Engineer: The target is cyanate hydratase from Strongyloididae: MSELDIPDDGFLHSPKFFNSRDDVTEYLKLFVTYNHIPWKDMYERCFKEFYVSRDISKEWFIAACLGQFAMPEDVAKAVVNHFGLPHSAYAWLTIPPIRATKDISQDPLVYRLNEIIKVYGETIKEIVHEDFGDGIMSAIDFKMNVEKEVVNGVERVKLTFSGKYLPYKKF

The starting nanobody, numbered sequentially, is: QVQLQESGGGLVQPGGSLRLSCAASGSDFSEYIFGWYRQAPGKQRELVAAINTDGGTSYADSVKGRFTISRDNAKNTVYLQMNSLKPEDTAVYYCTARRAGSVKEYWGQGTQVTVSS

In silico complex, binder last:
Amino acid sequence: MSELDIPDDGFLHSPKFFNSRDDVTEYLKLFVTYNHIPWKDMYERCFKEFYVSRDISKEWFIAACLGQFAMPEDVAKAVVNHFGLPHSAYAWLTIPPIRATKDISQDPLVYRLNEIIKVYGETIKEIVHEDFGDGIMSAIDFKMNVEKEVVNGVERVKLTFSGKYLPYKKF
Amino acid sequence: QVQLQESGGGLVQPGGSLRLSCAASGSDFSEYIFGWYRQAPGKQRELVAAINTDGGTSYADSVKGRFTISRDNAKNTVYLQMNSLKPEDTAVYYCTARRAGSVKEYWGQGTQVTVSS
């Protein structure tokens, strides 16, 4: 992570020019942390007061800010405005990201998600193939939601995945 | 802390032009991002144009090509040049300011623009 300008005047300052998409991502994360503002609030700012009219989920927006998706032009404009980015950041937000290979996160929450796939991956495959046939679930035509639910006074993390079924061709 | 005062609104015929001004009081004008919002009767406020500290601009699709936002750091003033005005541009126009790197937003009291025959 490149060193960002740390303000001596008490205010966060964006670099005038970003050298990589990762540097933009790190600045967006710093902005959220420094201003003590949840990603949810930045999502609402970008979509409720703007010319952005897309049906884009909070989860997709956060993933795009974290560098997983190229932003549509209207979303990128909203991000540049509300995060106070220089116009030069626009190019980094709108082109397909060049992903570096990264190891799986050591964060315990993220690590447990991989454990779920290790335990239930084959089960999911068997059920999908039984109900749909030979094929896969799209990770591109795909929606995810993260919710809190309370069952018998216990808070639960609810993850919902909905992806387009892609059958394999047959001979 | 910033205080904002809009001026230049009024009644204009379709196809006409107006120039809105926003005078900002306070220090550090050059560190602020400015925007113009508008609110028509019965509608939600919408961002019309924004100008960053580096002079970079963005526009709502409904005004792109017709409206131009600019800033004069020496005069602590932001402008919205509105050309080829349409009846649907009728609204109260608000100047806003936010310091780069912050989420606190300051608002003017607004100026009425009416586009009518």

Analyst: All structures and binding effects here are computed predictions, not experimental measurements.

Engineer: The first variant makes G56S and R99K in the binder. G56 in CDR2 has no steady contact, while R99 in CDR3 forms a salt bridge with target D9 and rests against F11. How would these changes affect the interaction?

Analyst: They are predicted to weaken it greatly. No reliable pose emerges, so the starting design remains the running best. Lysine keeps the charge but lacks arginine's flat guanidinium group, which may suit F11, though G56S could also contribute.

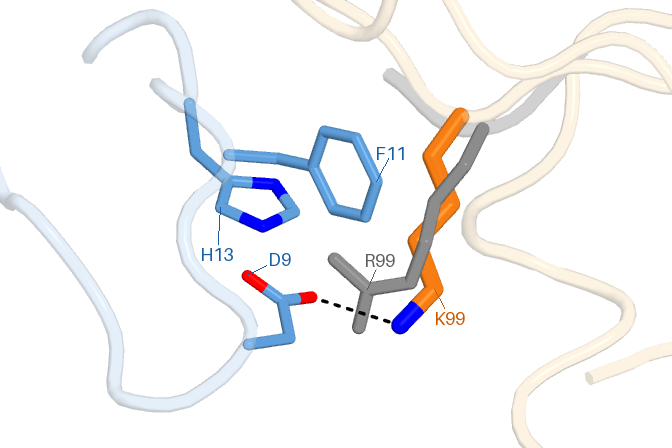
Binder change R99K beside target D9, F11 and H13, with the old side chain gray, the new one orange and target residues blue. Only one of the repeated predictions is pictured each time, with dashes for its possible hydrogen bonds; the discussion ignores those that don't recur across predictions.

Engineer: Rate R99K paired with V103D. V103 in CDR3 packs against target F31, N35, I37 and R45, and its backbone hydrogen-bonds to R45.

Analyst: Most likely very harmful, with no dependable pose predicted. Despite the nearby positive R45, aspartate probably pays heavily for shedding water beside hydrophobic F31 and I37.

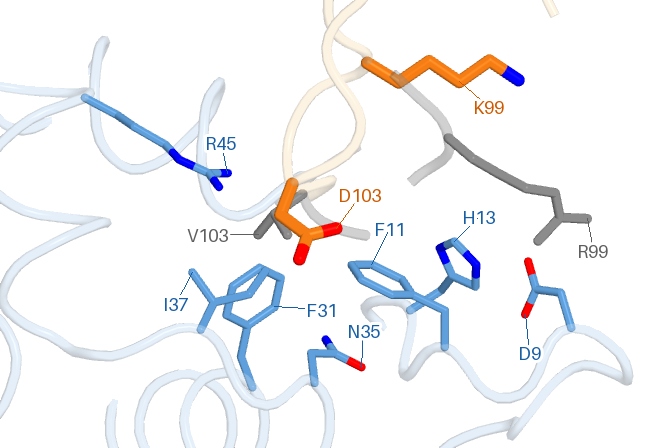
V103D and R99K with target D9, F11, F31, I37 and R45.

Engineer: Take N52S with R99Y. N52 in CDR2 hydrogen-bonds to the backbone of target L85, and R99 meets D9 and F11. Better, worse or a tie?

Analyst: Far worse in the prediction, which leaves the binder's placement uncertain. Serine may be too short to reach L85, and tyrosine cannot form the salt bridge.

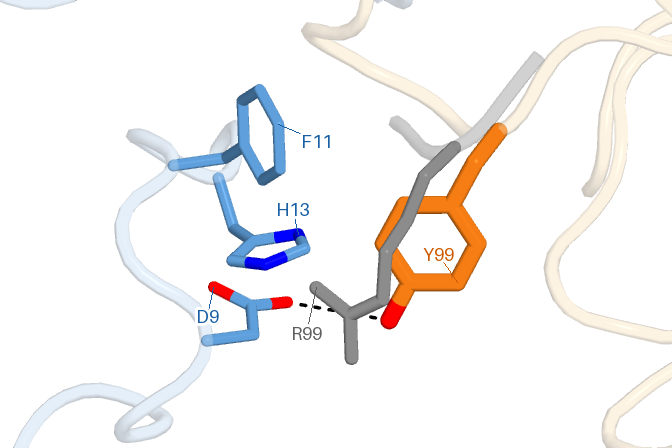
R99Y near target D9, F11 and H13.

Engineer: R98 in CDR3 hydrogen-bonds to the backbones of target N81 and H82 and leans on H82, while A100 only grazes target L12. Would R98I with A100G be expected to raise or lower binding?

Analyst: They are predicted to lower it sharply, and no convincing complex is modelled. Isoleucine's side chain cannot donate hydrogen bonds, and glycine may loosen the loop.

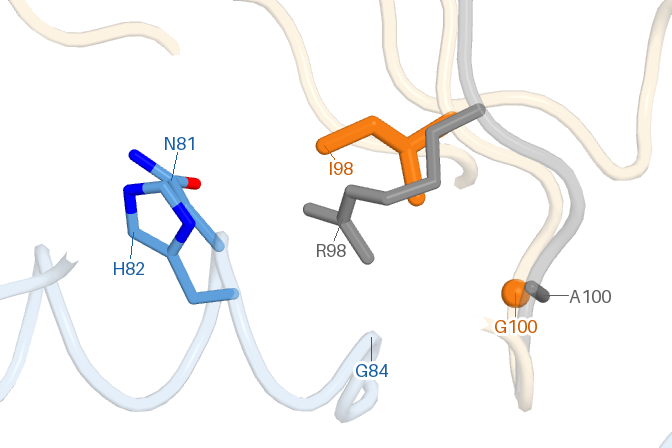
R98I and A100G with target N81, H82 and G84.

Engineer: Is N52H with S102Y predicted to engage the target more strongly? N52 bonds to the L85 backbone, and S102 in CDR3 just brushes target F31 and N35.

Analyst: No, far less strongly in the prediction, and without a settled pose. Histidine's ring may misalign the hydrogen bond, or tyrosine may crowd the loop.

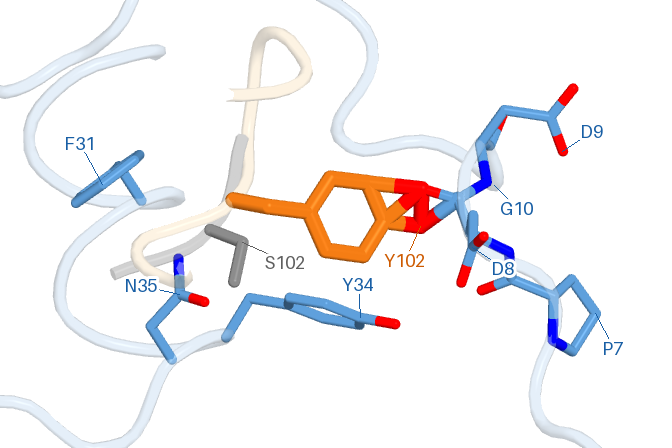
S102Y near target D9, F31, Y34 and N35.

Engineer: Would you expect S102F with V103S to destabilise the complex? Both old residues meet target F31 and N35, S102 lightly and V103 closely.

Analyst: Yes, the modelled complex is likely destabilised severely, with no trustworthy pose. Small, polar serine probably cannot replace valine's packing, and a neighbouring phenylalanine evidently doesn't compensate.

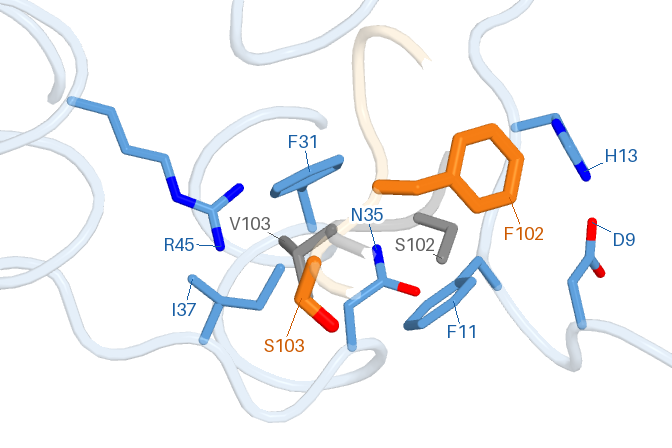
V103S and S102F with target F31, N35, I37 and R45.

Engineer: How would R98L with S102T change the interaction? R98 holds the target backbone at N81 and H82, while S102 skims F31 and N35.

Analyst: The prediction is a much weaker interaction and no clear placement. Serine to threonine is a modest step, so I suspect the loss of arginine's hydrogen bonds, though neither change is tested alone.

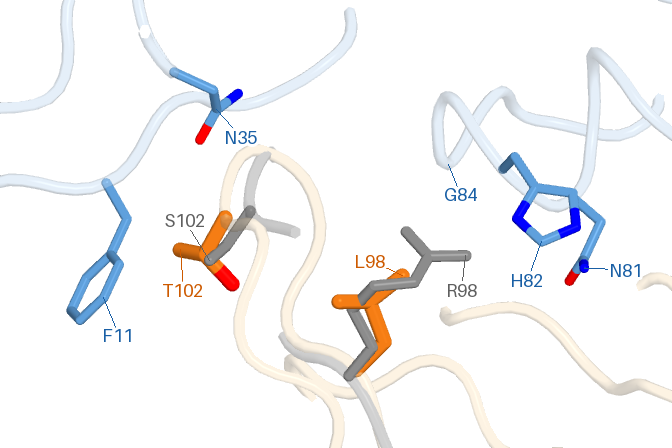
R98L and S102T laid onto the earlier design's pose, near target N35, N81 and H82.

Engineer: Rate E31W with A100V. E31 in CDR1 makes only slight contact with target H13, as A100 does with L12.

Analyst: Strongly harmful, most likely, and the modelled binder finds no reliable position. Such faint original contacts don't explain that result, although the added bulk may not fit.

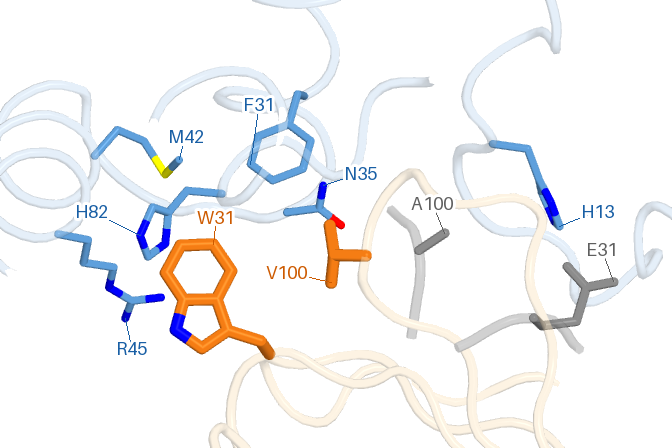
A100V and E31W with target H13, F31, N35 and H82.

Engineer: The backbone of G101 in CDR3 hydrogen-bonds to target N35, and V103 sits against F31, N35, I37 and R45. Is G101R with V103Q better, worse or a tie?

Analyst: Much worse, by prediction, with the pose unresolved. Glycine may permit a close backbone approach that arginine blocks, while glutamine brings a polar group to a partly hydrophobic patch.

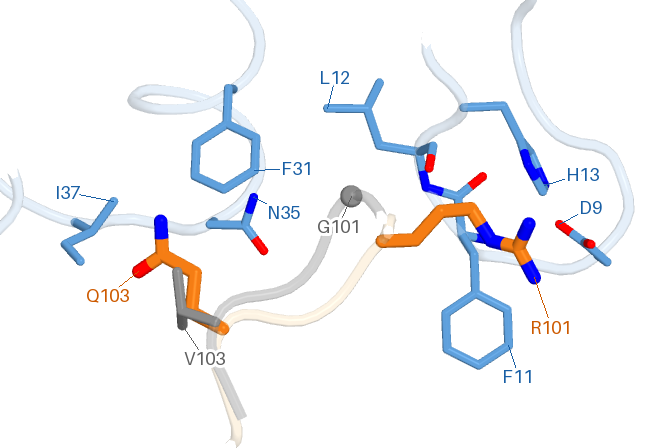
G101R and V103Q laid onto the earlier design's pose, near target F31, N35 and I37.

Engineer: Would R98V with S102T be expected to raise or lower binding? These replace the arginine bonded to target N81 and H82 and the serine lightly touching F31 and N35.

Analyst: A large drop is predicted, with no credible pose. Like isoleucine and leucine, valine lacks the reach and hydrogen-bond donors that this stretch of target seems to need.

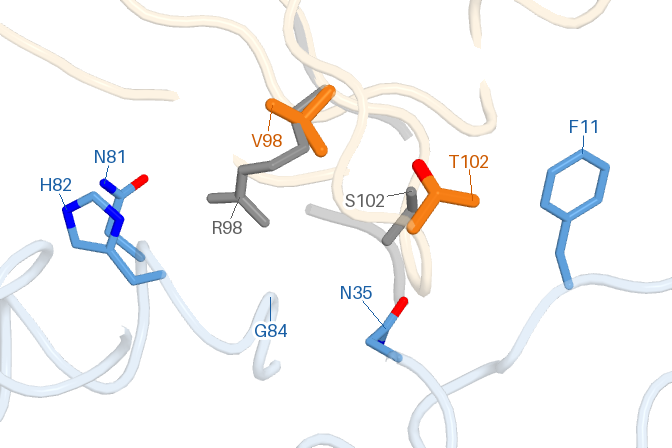
R98V and S102T laid onto the earlier design's pose, near target N35, N81 and H82.

Engineer: I33 in CDR1 packs against target G84, and G56 has no lasting contact. Is I33V with G56F predicted to engage the target more strongly?

Analyst: Yes, more strongly in the prediction, so this becomes the running best. F56 packs against target V80, H87 and Y90, while V33 only brushes N81 and G84. Binder S58 gains packing on target K77, and R98 a hydrogen bond to N81, though R99's salt bridge no longer appears. The ring probably helps by covering hydrophobic and aromatic surface that glycine left bare.

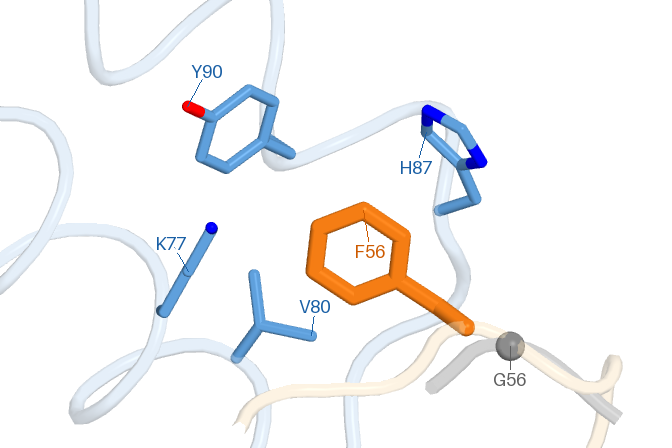
G56F with target K77, V80, H87 and Y90.

Engineer: On that design, would you expect R99V with G101M to destabilise the complex? R99 rests on target F11, and G101's backbone bonds to N35.

Analyst: Yes, major destabilisation is expected, and no firm pose remains. Valine may fall short of F11, and methionine may obstruct the approach to N35.

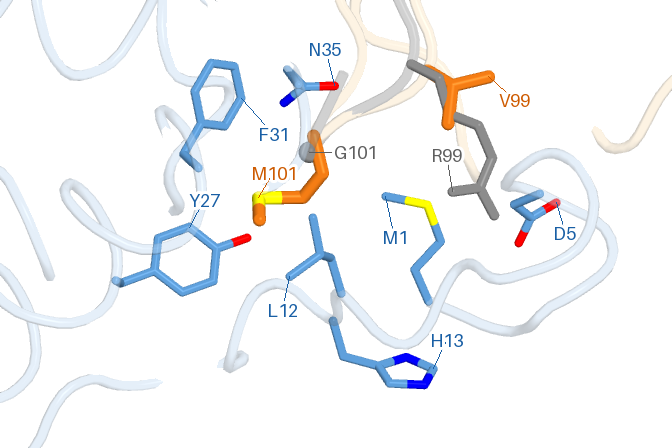
G101M and R99V with target L12, H13, F31 and N35.

Engineer: How would G26L with S58T change the interaction? G26 in CDR1 has no regular target contact, and S58 in CDR2 packs against target F50 and K77.

Analyst: It is predicted to stay about the same, so neither change is kept. L26 stays clear of the target, and T58 retains K77 but not F50. One position lies outside the interface and the other stays small and polar, which may explain the tie.

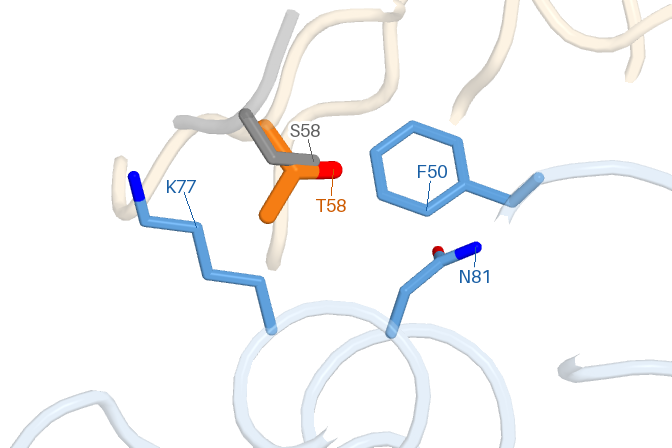
S58T with target F50, K77 and N81.

Engineer: Rate N52Q with Y59D. N52 hydrogen-bonds to the backbone of target L85, and Y59 in CDR2 hardly touches target F50.

Analyst: Predicted to be beneficial, and both carry into the running best. Q52 keeps the hydrogen bond and adds packing against V80 and L85, while D59 makes no steady contact. Binder V33 now packs on target G84, and binder A50 on N81. Glutamine's extra methylene plausibly fills space while preserving the amide, though D59 could help indirectly.

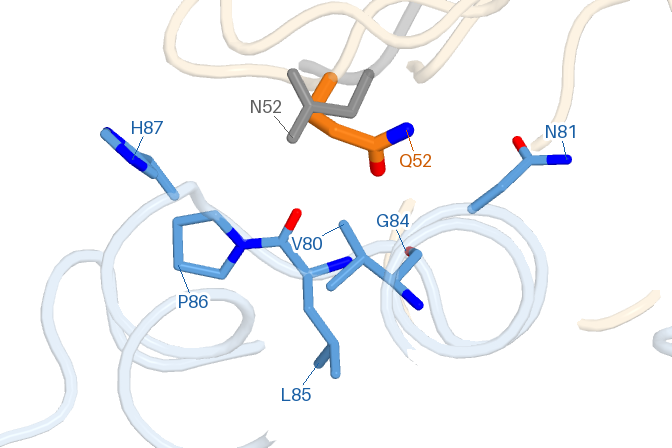
N52Q with target V80, N81, G84 and L85.

Engineer: Here R98 hydrogen-bonds to target N81, including its backbone, and S102 grazes F31 and N35. Is R98T with S102W better, worse or a tie?

Analyst: Predicted to be far worse, with no secure pose, so the running best stands. Threonine can hydrogen-bond but is probably too short, and tryptophan may crowd the loop.

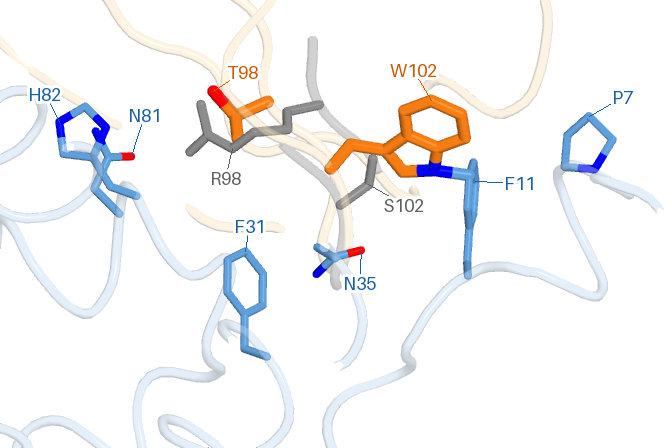
S102W and R98T with target F31, N35, N81 and H82.

Engineer: F56 lies against target V80, H87 and Y90, and R99 against F11. Would F56I with R99K be expected to raise or lower binding?

Analyst: They are expected to lower it steeply, leaving no believable pose. Isoleucine lacks the broad aromatic face, but every variant containing R99K fares badly, so the cause is ambiguous.

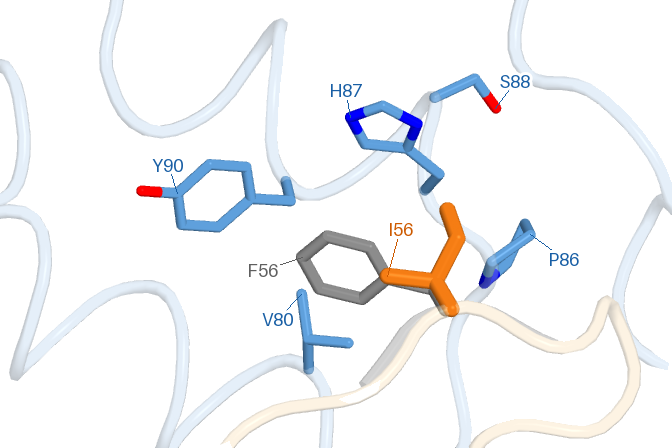
F56I laid onto the earlier design's pose, near target V80, H87 and Y90.

Engineer: Which design is best overall, and what does this target want?

Analyst: The best carries I33V, N52Q, G56F and Y59D. It is predicted to bind far better than the start, with moderate confidence in its interface. Its sequence is: QVQLQESGGGLVQPGGSLRLSCAASGSDFSEYVFGWYRQAPGKQRELVAAIQTDGFTSDADSVKGRFTISRDNAKNTVYLQMNSLKPEDTAVYYCTARRAGSVKEYWGQGTQVTVSS

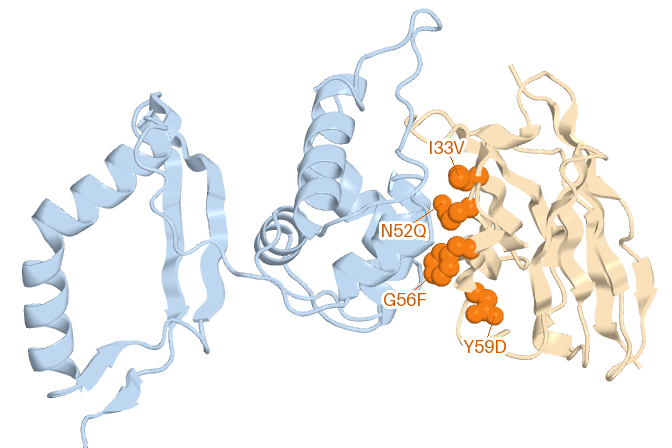
The whole final complex, with the target pale blue, the binder pale orange and side chains that differ from the start as orange spheres.

Changes always come in pairs, so individual preferences are inferences. In CDR2, the predictions favor an aromatic ring at 56 against target V80, H87 and Y90, and glutamine at 52 to combine packing with a hydrogen bond to the L85 backbone. Binder D54 adds packing on target P86 and a bond to the H87 backbone, and position 58 appears to accept serine or threonine beside K77.

In CDR3, they favor arginine at 98 to hydrogen-bond to target N81, arginine at 99 against F11, glycine at 101 beside N35, and a compact hydrophobic valine at 103 against F31, N35, I37 and R45. Every variant altering this loop is predicted to be far worse, so they argue against replacing either arginine, adding bulk at 100 through 102, or putting a polar or charged side chain at 103.